The target was a response regulatory domain-containing protein from Tessaracoccus, possibly a single domain of it: MSPTVLVVEDDADVRSLIAFALGLDESWRVLTADSVAAALTVLESDGDVDIVLTDGQLGDGTSETVRAAAAPRPVVLLSAWADGPSANRVPETGYAVRIAKPFDPMTLSAALSSALAARSQHPDGE

The starting binder was a nanobody, numbered here sequentially along its chain: EVQLVESGGGQVETGGSLRLSCQASGSISSIRFIAWFRQRPGKEREFVATILSSSGSTTYGSSVKGRFTISRDNAKSTVYLQMNSLKPEDTAVYYCYAESRDGQSWGQGTQVTVSS

This is the structural model for those sequences.
Amino acid sequence: MSPTVLVVEDDADVRSLIAFALGLDESWRVLTADSVAAALTVLESDGDVDIVLTDGQLGDGTSETVRAAAAPRPVVLLSAWADGPSANRVPETGYAVRIAKPFDPMTLSAALSSALAARSQHPDGE
Amino acid sequence: EVQLVESGGGQVETGGSLRLSCQASGSISSIRFIAWFRQRPGKEREFVATILSSSGSTTYGSSVKGRFTISRDNAKSTVYLQMNSLKPEDTAVYYCYAESRDGQSWGQGTQVTVSS
Repeated sequence: MSPTVLVVEDDADVRSLIAFALGLDESWRVLTADSVAAALTVLESDGDVDIVLTDGQLGDGTSETVRAAAAPRPVVLLSAWADGPSANRVPETGYAVRIAKPFDPMTLSAALSSALAARSQHPDGE
Repeated sequence: EVQLVESGGGQVETGGSLRLSCQASGSISSIRFIAWFRQRPGKEREFVATILSSSGSTTYGSSVKGRFTISRDNAKSTVYLQMNSLKPEDTAVYYCYAESRDGQSWGQGTQVTVSS
């Protein structure tokens, strides 16, 4: 049974690359959203989302709103942190992992699996 | 539909360089990204490099970062892979891949052989 990731990214090319990389070998069920609003709709309607991968800046807001709505699911942040001005900075706390842009798309699956595994160490299991 | 044709493969000595070309035709305005993959003997296909259509941003697999450079010439609808400091383990069939709104396209592959 493949875990489900919601990919939140407003750039269609980046979103397509991420979905492609995560869909290889069928390790993940991949859902996508192009905005904060779309991500919230998916999180409200799909109880099977296990983990969220989100860009820090989106056309209609930031990853902070997505992270709040995703809780207690782990959220992995795609960050252009080194390139951004401090006024647009997303705080580091509350994210399971940060992945710097540009990223190697073949490393995403391992990063997501590690973040998810750390979550599943609850006493009650899965 | 997008069609891809690779060229530029061949045999080169360790430490040498080659430049691969991937020429795209058809519905090229629908392309979201172009990538290079390779398949080493007895191995699964592995990611080498990608370039995004809208931004031109590039990313690389860890085994080639610092040695390979992906670039594009939009006027020629061509993506290049410059391969420097080649090693015997870079011997593989190199495939061009395009992800587009219309689906996925693979080229036929071009052989690169790096002799020790």

All structures and effects on binding were computed, and none was measured by experiment.

The first step put asparagine in place of the binder's Arg32, a CDR1 residue that lay against the target's Asp13 and Ser16 and hydrogen-bonded to the latter. My reading of the prediction was a loss in affinity relative to the template, the best design so far, which here was the starting nanobody. The variant could not be placed on the target with confidence. Asparagine can form hydrogen bonds, but it probably lacked the reach of arginine, and it offered no positive charge near Asp13.

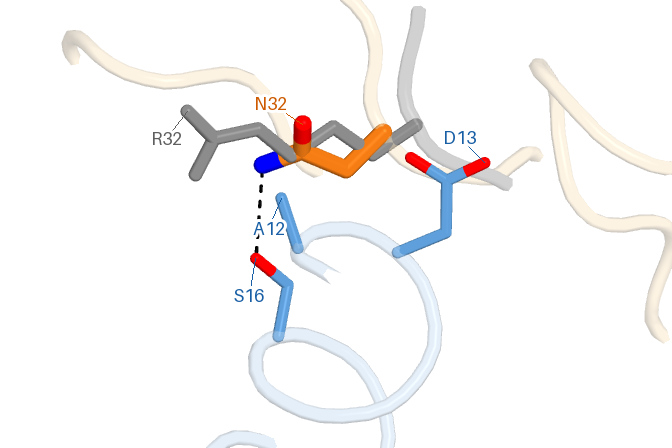
Asparagine (orange) in place of Arg32 (gray), with the target's Ala12, Asp13 and Ser16 (blue). Dashes in these pictures mark polar contacts in a single prediction; the text follows the consensus of the predictions, so the two can differ.

The next mutation was asparagine in place of Thr58, a CDR2 residue that only grazed the target's Pro102. After this change, the binder was predicted to show lower affinity than the template. Its position on the target became uncertain. So marginal a contact did not explain the loss, although the branched threonine may have helped to hold the shape of the binder's own strand.

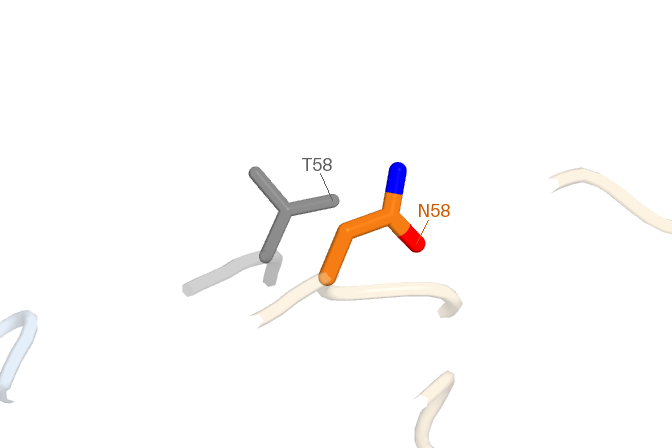
Asparagine in place of Thr58, with no target residue near enough to be drawn.

The same site, at the fringe of the target's Pro102, was then tested with tryptophan in place of Thr58. Set against the template, this variant was expected to bind more weakly. Again no reliable complex emerged. Since a small amide and a large aromatic ring had both fallen short, the preference for threonine plausibly reflected local structure, and the position stayed as it was.

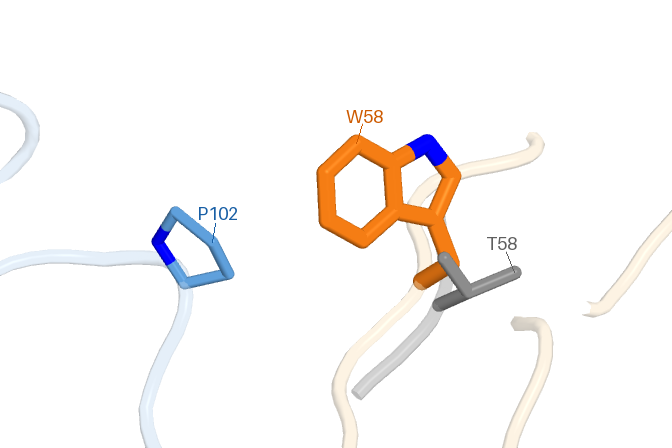
Tryptophan in place of Thr58, shown with the target's Pro102.

Isoleucine was next introduced in place of Ser53, a CDR2 residue whose backbone hydrogen-bonded to the target's Asp13. I read the computed result as a probable drop in affinity. The model settled on no convincing binding mode. A backbone bond does not require a particular side chain, but it does require a particular loop geometry, which a residue larger than serine may have disturbed.

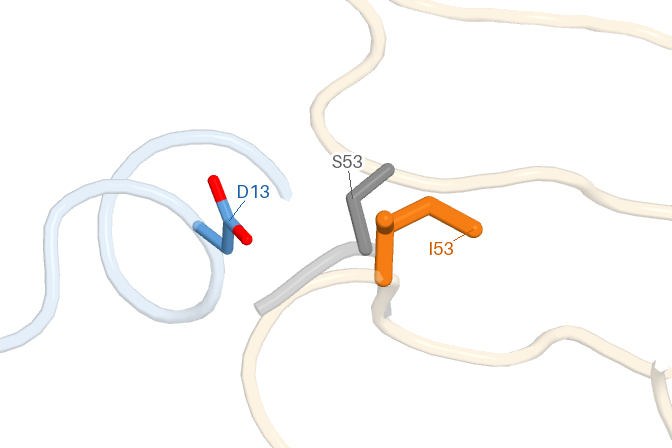
Isoleucine in place of Ser53, shown with the target's Asp13.

The following step placed histidine at the site of Phe33, the CDR1 residue that rested on Ser16, Leu17 and Phe20 of a target helix. With histidine there, the binder showed a large loss in predicted affinity, and its docking was no longer dependable. Histidine kept a flat ring, but a smaller and much more polar one. It was probably a poor cover for the hydrophobic surface formed by Leu17 and Phe20.

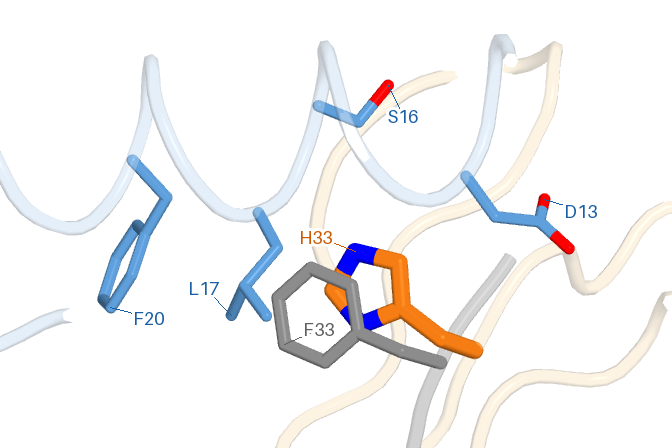
Histidine in place of Phe33, shown with the target's Asp13, Ser16, Leu17 and Phe20.

Valine was then tried in place of Thr50, which sat in CDR2 against the target's Leu17. Of variant and template, the variant was predicted to bind more tightly. Val50 touched the same leucine. The two side chains have nearly the same shape, with a methyl group in valine where threonine has a hydroxyl, so the gain likely came from removing a polar group from a nonpolar contact without altering the fit. This design became the template.

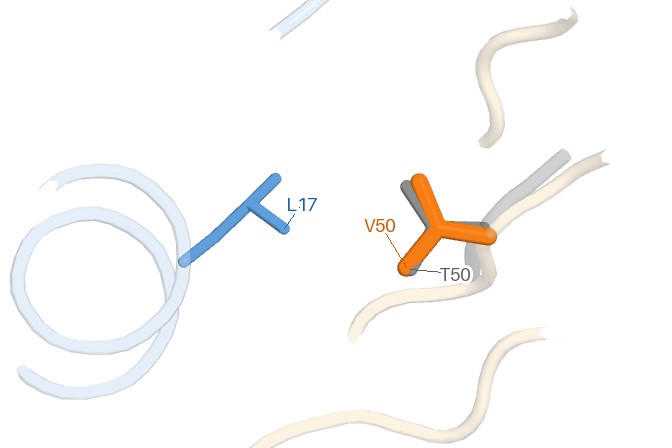
Valine in place of Thr50, shown with the target's Leu17.

On that background, arginine was put in place of Leu52, a CDR2 residue that lay against the target's Asp13 and Leu17. My reading here was a steep fall in predicted affinity. No trustworthy arrangement of the two proteins was found. Although arginine might in principle have paired with Asp13, the site apparently needed a compact hydrophobic side chain that could fill the space beside Leu17.

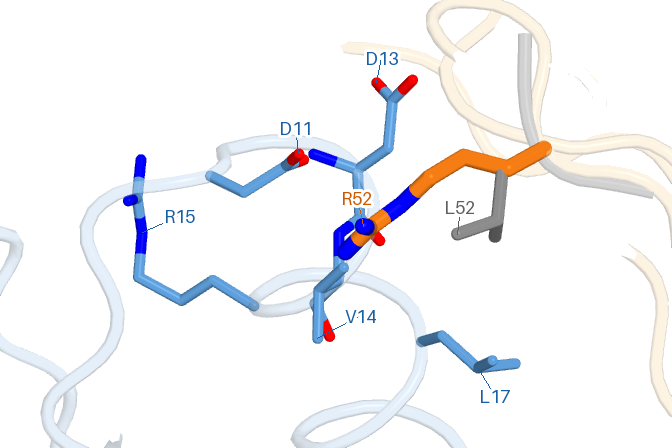
Arginine in place of Leu52, laid onto the earlier design's pose, with the target's Asp11, Asp13, Val14, Arg15 and Leu17.

Another step introduced aspartate in place of Ser55, which made only glancing contact with the target's Asp13 from CDR2. After the mutation, the binder was expected to have far lower affinity than the template. The complex could not be modelled with any certainty. Serine had contributed little direct contact, so the likelier causes were repulsion between the new carboxylate and Asp13, or a change in the shape of the loop.

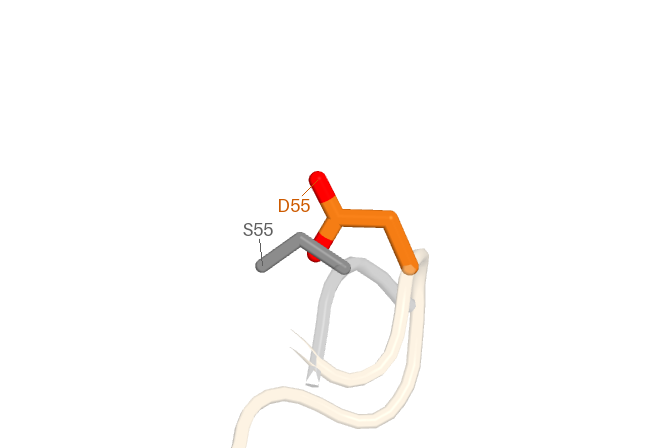
Aspartate in place of Ser55, with no target residue close enough to appear.

Proline was then tested in place of Leu52, the side chain adjoining the target's Asp13 and Leu17. In the comparison with the template, the variant came out as a much weaker binder by prediction. It too lacked a well-defined position on the target. Like arginine, proline probably failed to reproduce the packing of leucine. It may also have strained the backbone just ahead of Ser53 and Ser54, the binder residues that hydrogen-bonded to Asp13.

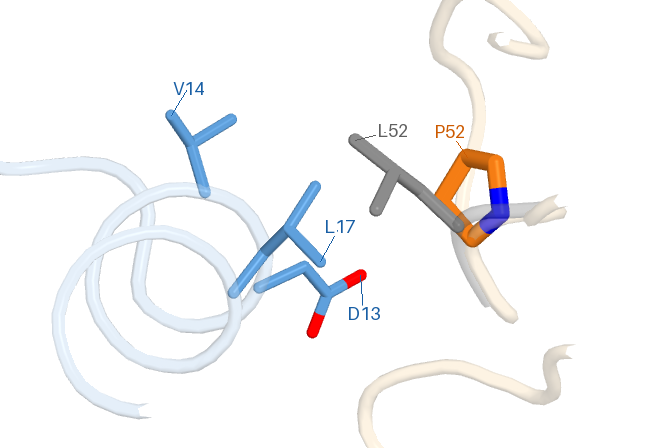
Proline in place of Leu52, laid onto the earlier design's pose, with the target's Asp13, Val14 and Leu17.

The next step put leucine in place of Val50, which was in contact with the target's Leu17. I took the prediction to mean a severe loss in affinity. The modelled binding mode became unreliable. Taken with the threonine result, this suggested that hydrophobicity alone was not enough: the site seemed to suit a small side chain branched close to the backbone, and the longer leucine probably crowded it. Val50 was retained.

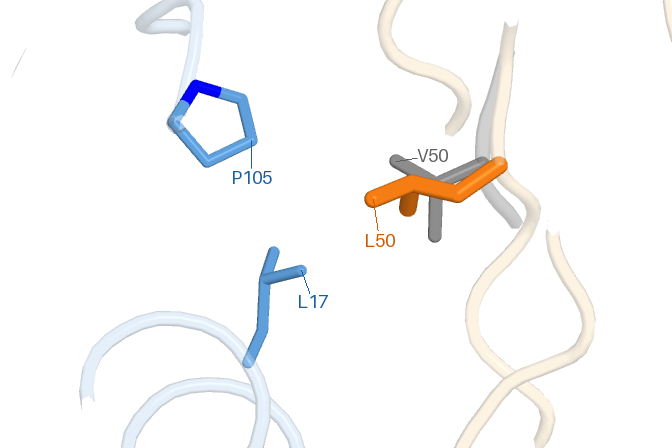
Leucine in place of Val50, shown with the target's Leu17 and Pro105.

Glutamate was next placed at the site of Ile31, a CDR1 residue that merely brushed the target's Asp13. With this mutation, the computed affinity fell below that of the template. Glu31 brushed Asp13 just as isoleucine had, so the contacts gave no explanation. An added negative charge near the aspartate was one possible cause, and the loss of isoleucine's packing within the loop was another.

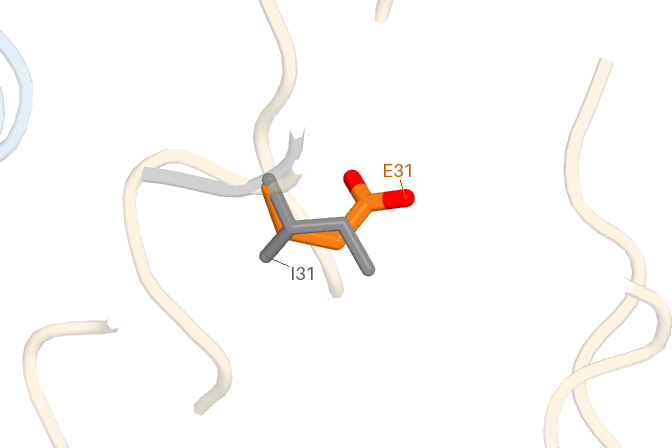
Glutamate in place of Ile31, with no target residue within drawing range.

The subsequent mutation was valine in place of Tyr97, a CDR3 residue that leaned on the target's Phe20. Measured against the template only by computation, the variant was the tighter binder. Val97 kept the contact with Phe20, and the binder's Gln104 and Trp106 now met that ring as well. Removing the bulky tyrosine probably let Phe20 settle more closely among its neighbours, an instance of a smaller residue improving the fit around it. The design carrying Val50 and Val97 became the template.

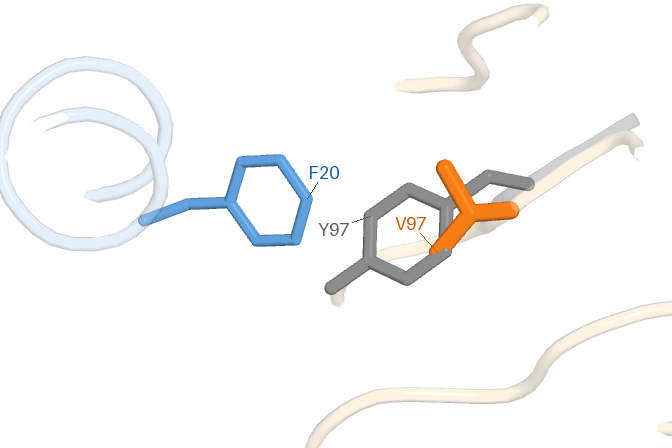
Valine in place of Tyr97, shown with the target's Phe20.

Leucine was then introduced in place of Arg32, which in this template extended along the target's Ala12, Asp13 and Ser16. My reading of the model was a large loss in affinity. Leu32 still reached Ser16, but no longer Ala12 or Asp13. Both leucine and asparagine are shorter than arginine and uncharged, so the two results pointed to a need for length, positive charge or both at this polar end of the helix.

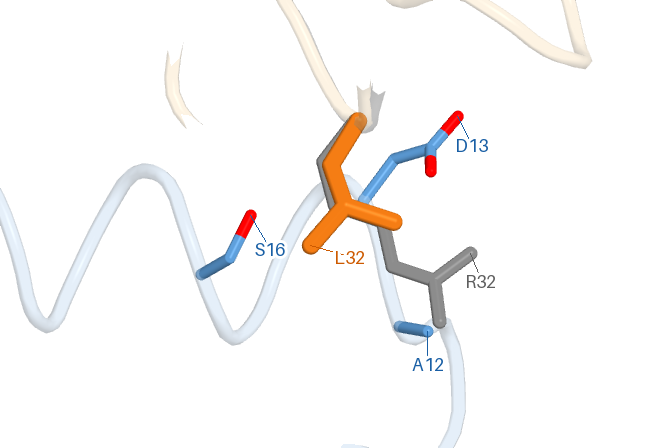
Leucine in place of Arg32, shown with the target's Ala12, Asp13 and Ser16.

A further step put tryptophan in place of Thr59, a CDR2 residue that skimmed the target loop and helix turn from Pro102 to Pro105. After this mutation, the binder was predicted to show a gain in affinity over the template. Trp59 packed against Val14, Leu17, Pro102 and Phe103, while the binder's Phe47 lost its contact with the target's Met106. The indole ring evidently spanned a hydrophobic gap between helix and loop that threonine was too small to fill, which seemed to outweigh the lost contact. Trp59 joined the two valines in the template.

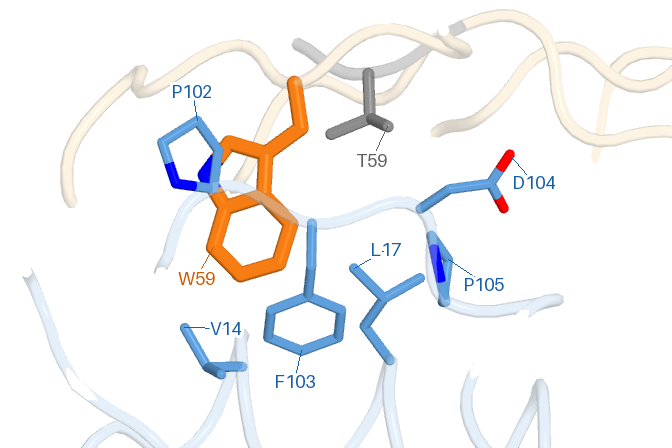
Tryptophan in place of Thr59, shown with the target's Val14, Leu17, Pro102, Phe103, Asp104 and Pro105.

Aspartate was then tried in place of Ser53, whose backbone was still hydrogen-bonded to the target's Asp13. Between this variant and the template, the variant was expected to bind less tightly. The backbone bond survived, but the binder's Arg32 no longer lay against Ala12 and Asp13. The new carboxylate may have repelled Asp13 or drawn the arginine away. As isoleucine had also been unfavorable, the position appeared to prefer a small, neutral side chain.

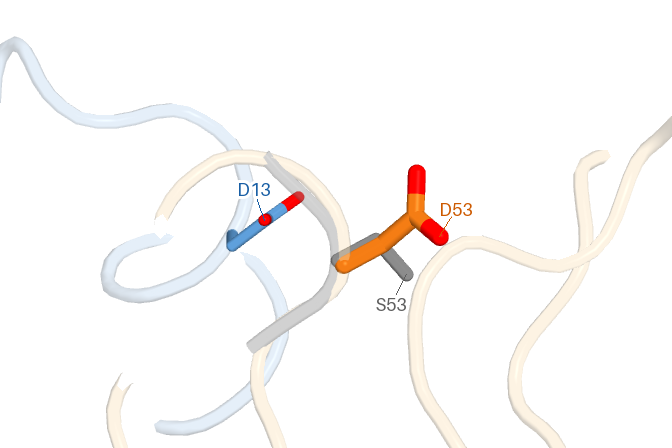
Aspartate in place of Ser53, shown with the target's Asp13.

The best design overall therefore carried valine in place of Thr50, tryptophan in place of Thr59 and valine in place of Tyr97. It was predicted to bind far better than the starting nanobody, through an interface that was modelled with confidence.

Its sequence was: EVQLVESGGGQVETGGSLRLSCQASGSISSIRFIAWFRQRPGKEREFVAVILSSSGSTWYGSSVKGRFTISRDNAKSTVYLQMNSLKPEDTAVYYCVAESRDGQSWGQGTQVTVSS

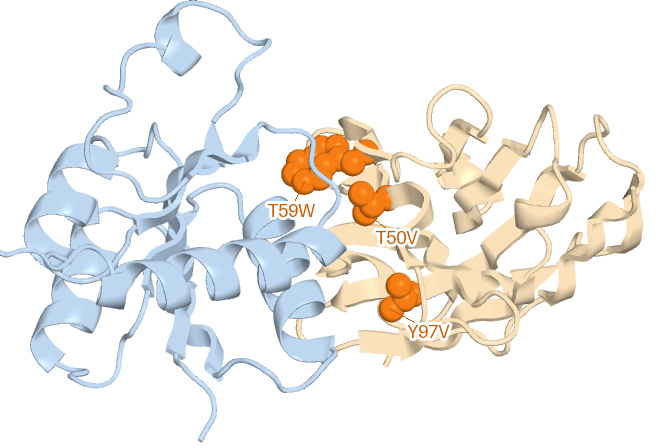
The whole final complex, with the target in pale blue, the binder in pale orange and the side chains that differ from the start as orange spheres.

Taken together, the predictions favored close hydrophobic packing over the target's Val14, Leu17 and Phe20. On the binder, this meant a nonpolar aromatic ring at position 33, a small branched residue at 50, leucine at 52, and a large ring at 59 reaching across to the target's Pro102 and Phe103. A compact side chain at 97 appeared to let the binder's Gln104 and Trp106 close around Phe20. The framework residues Phe37 and Phe47, which were never varied, extended the surface to the target's Leu24 and its stretch from Asp104 to Met106.

Around the target's Asp13, the predictions favored the long, positive Arg32 and a serine-rich CDR2 loop, with hydrogen bonds from the backbone of Ser53 and from both the backbone and side chain of the untested Ser54. They disfavored acidic residues at binder positions 31, 53 and 55, shorter neutral residues at 32, a polar ring at 33, added bulk at 50 or 53, arginine or proline at 52, and either replacement tried for Thr58.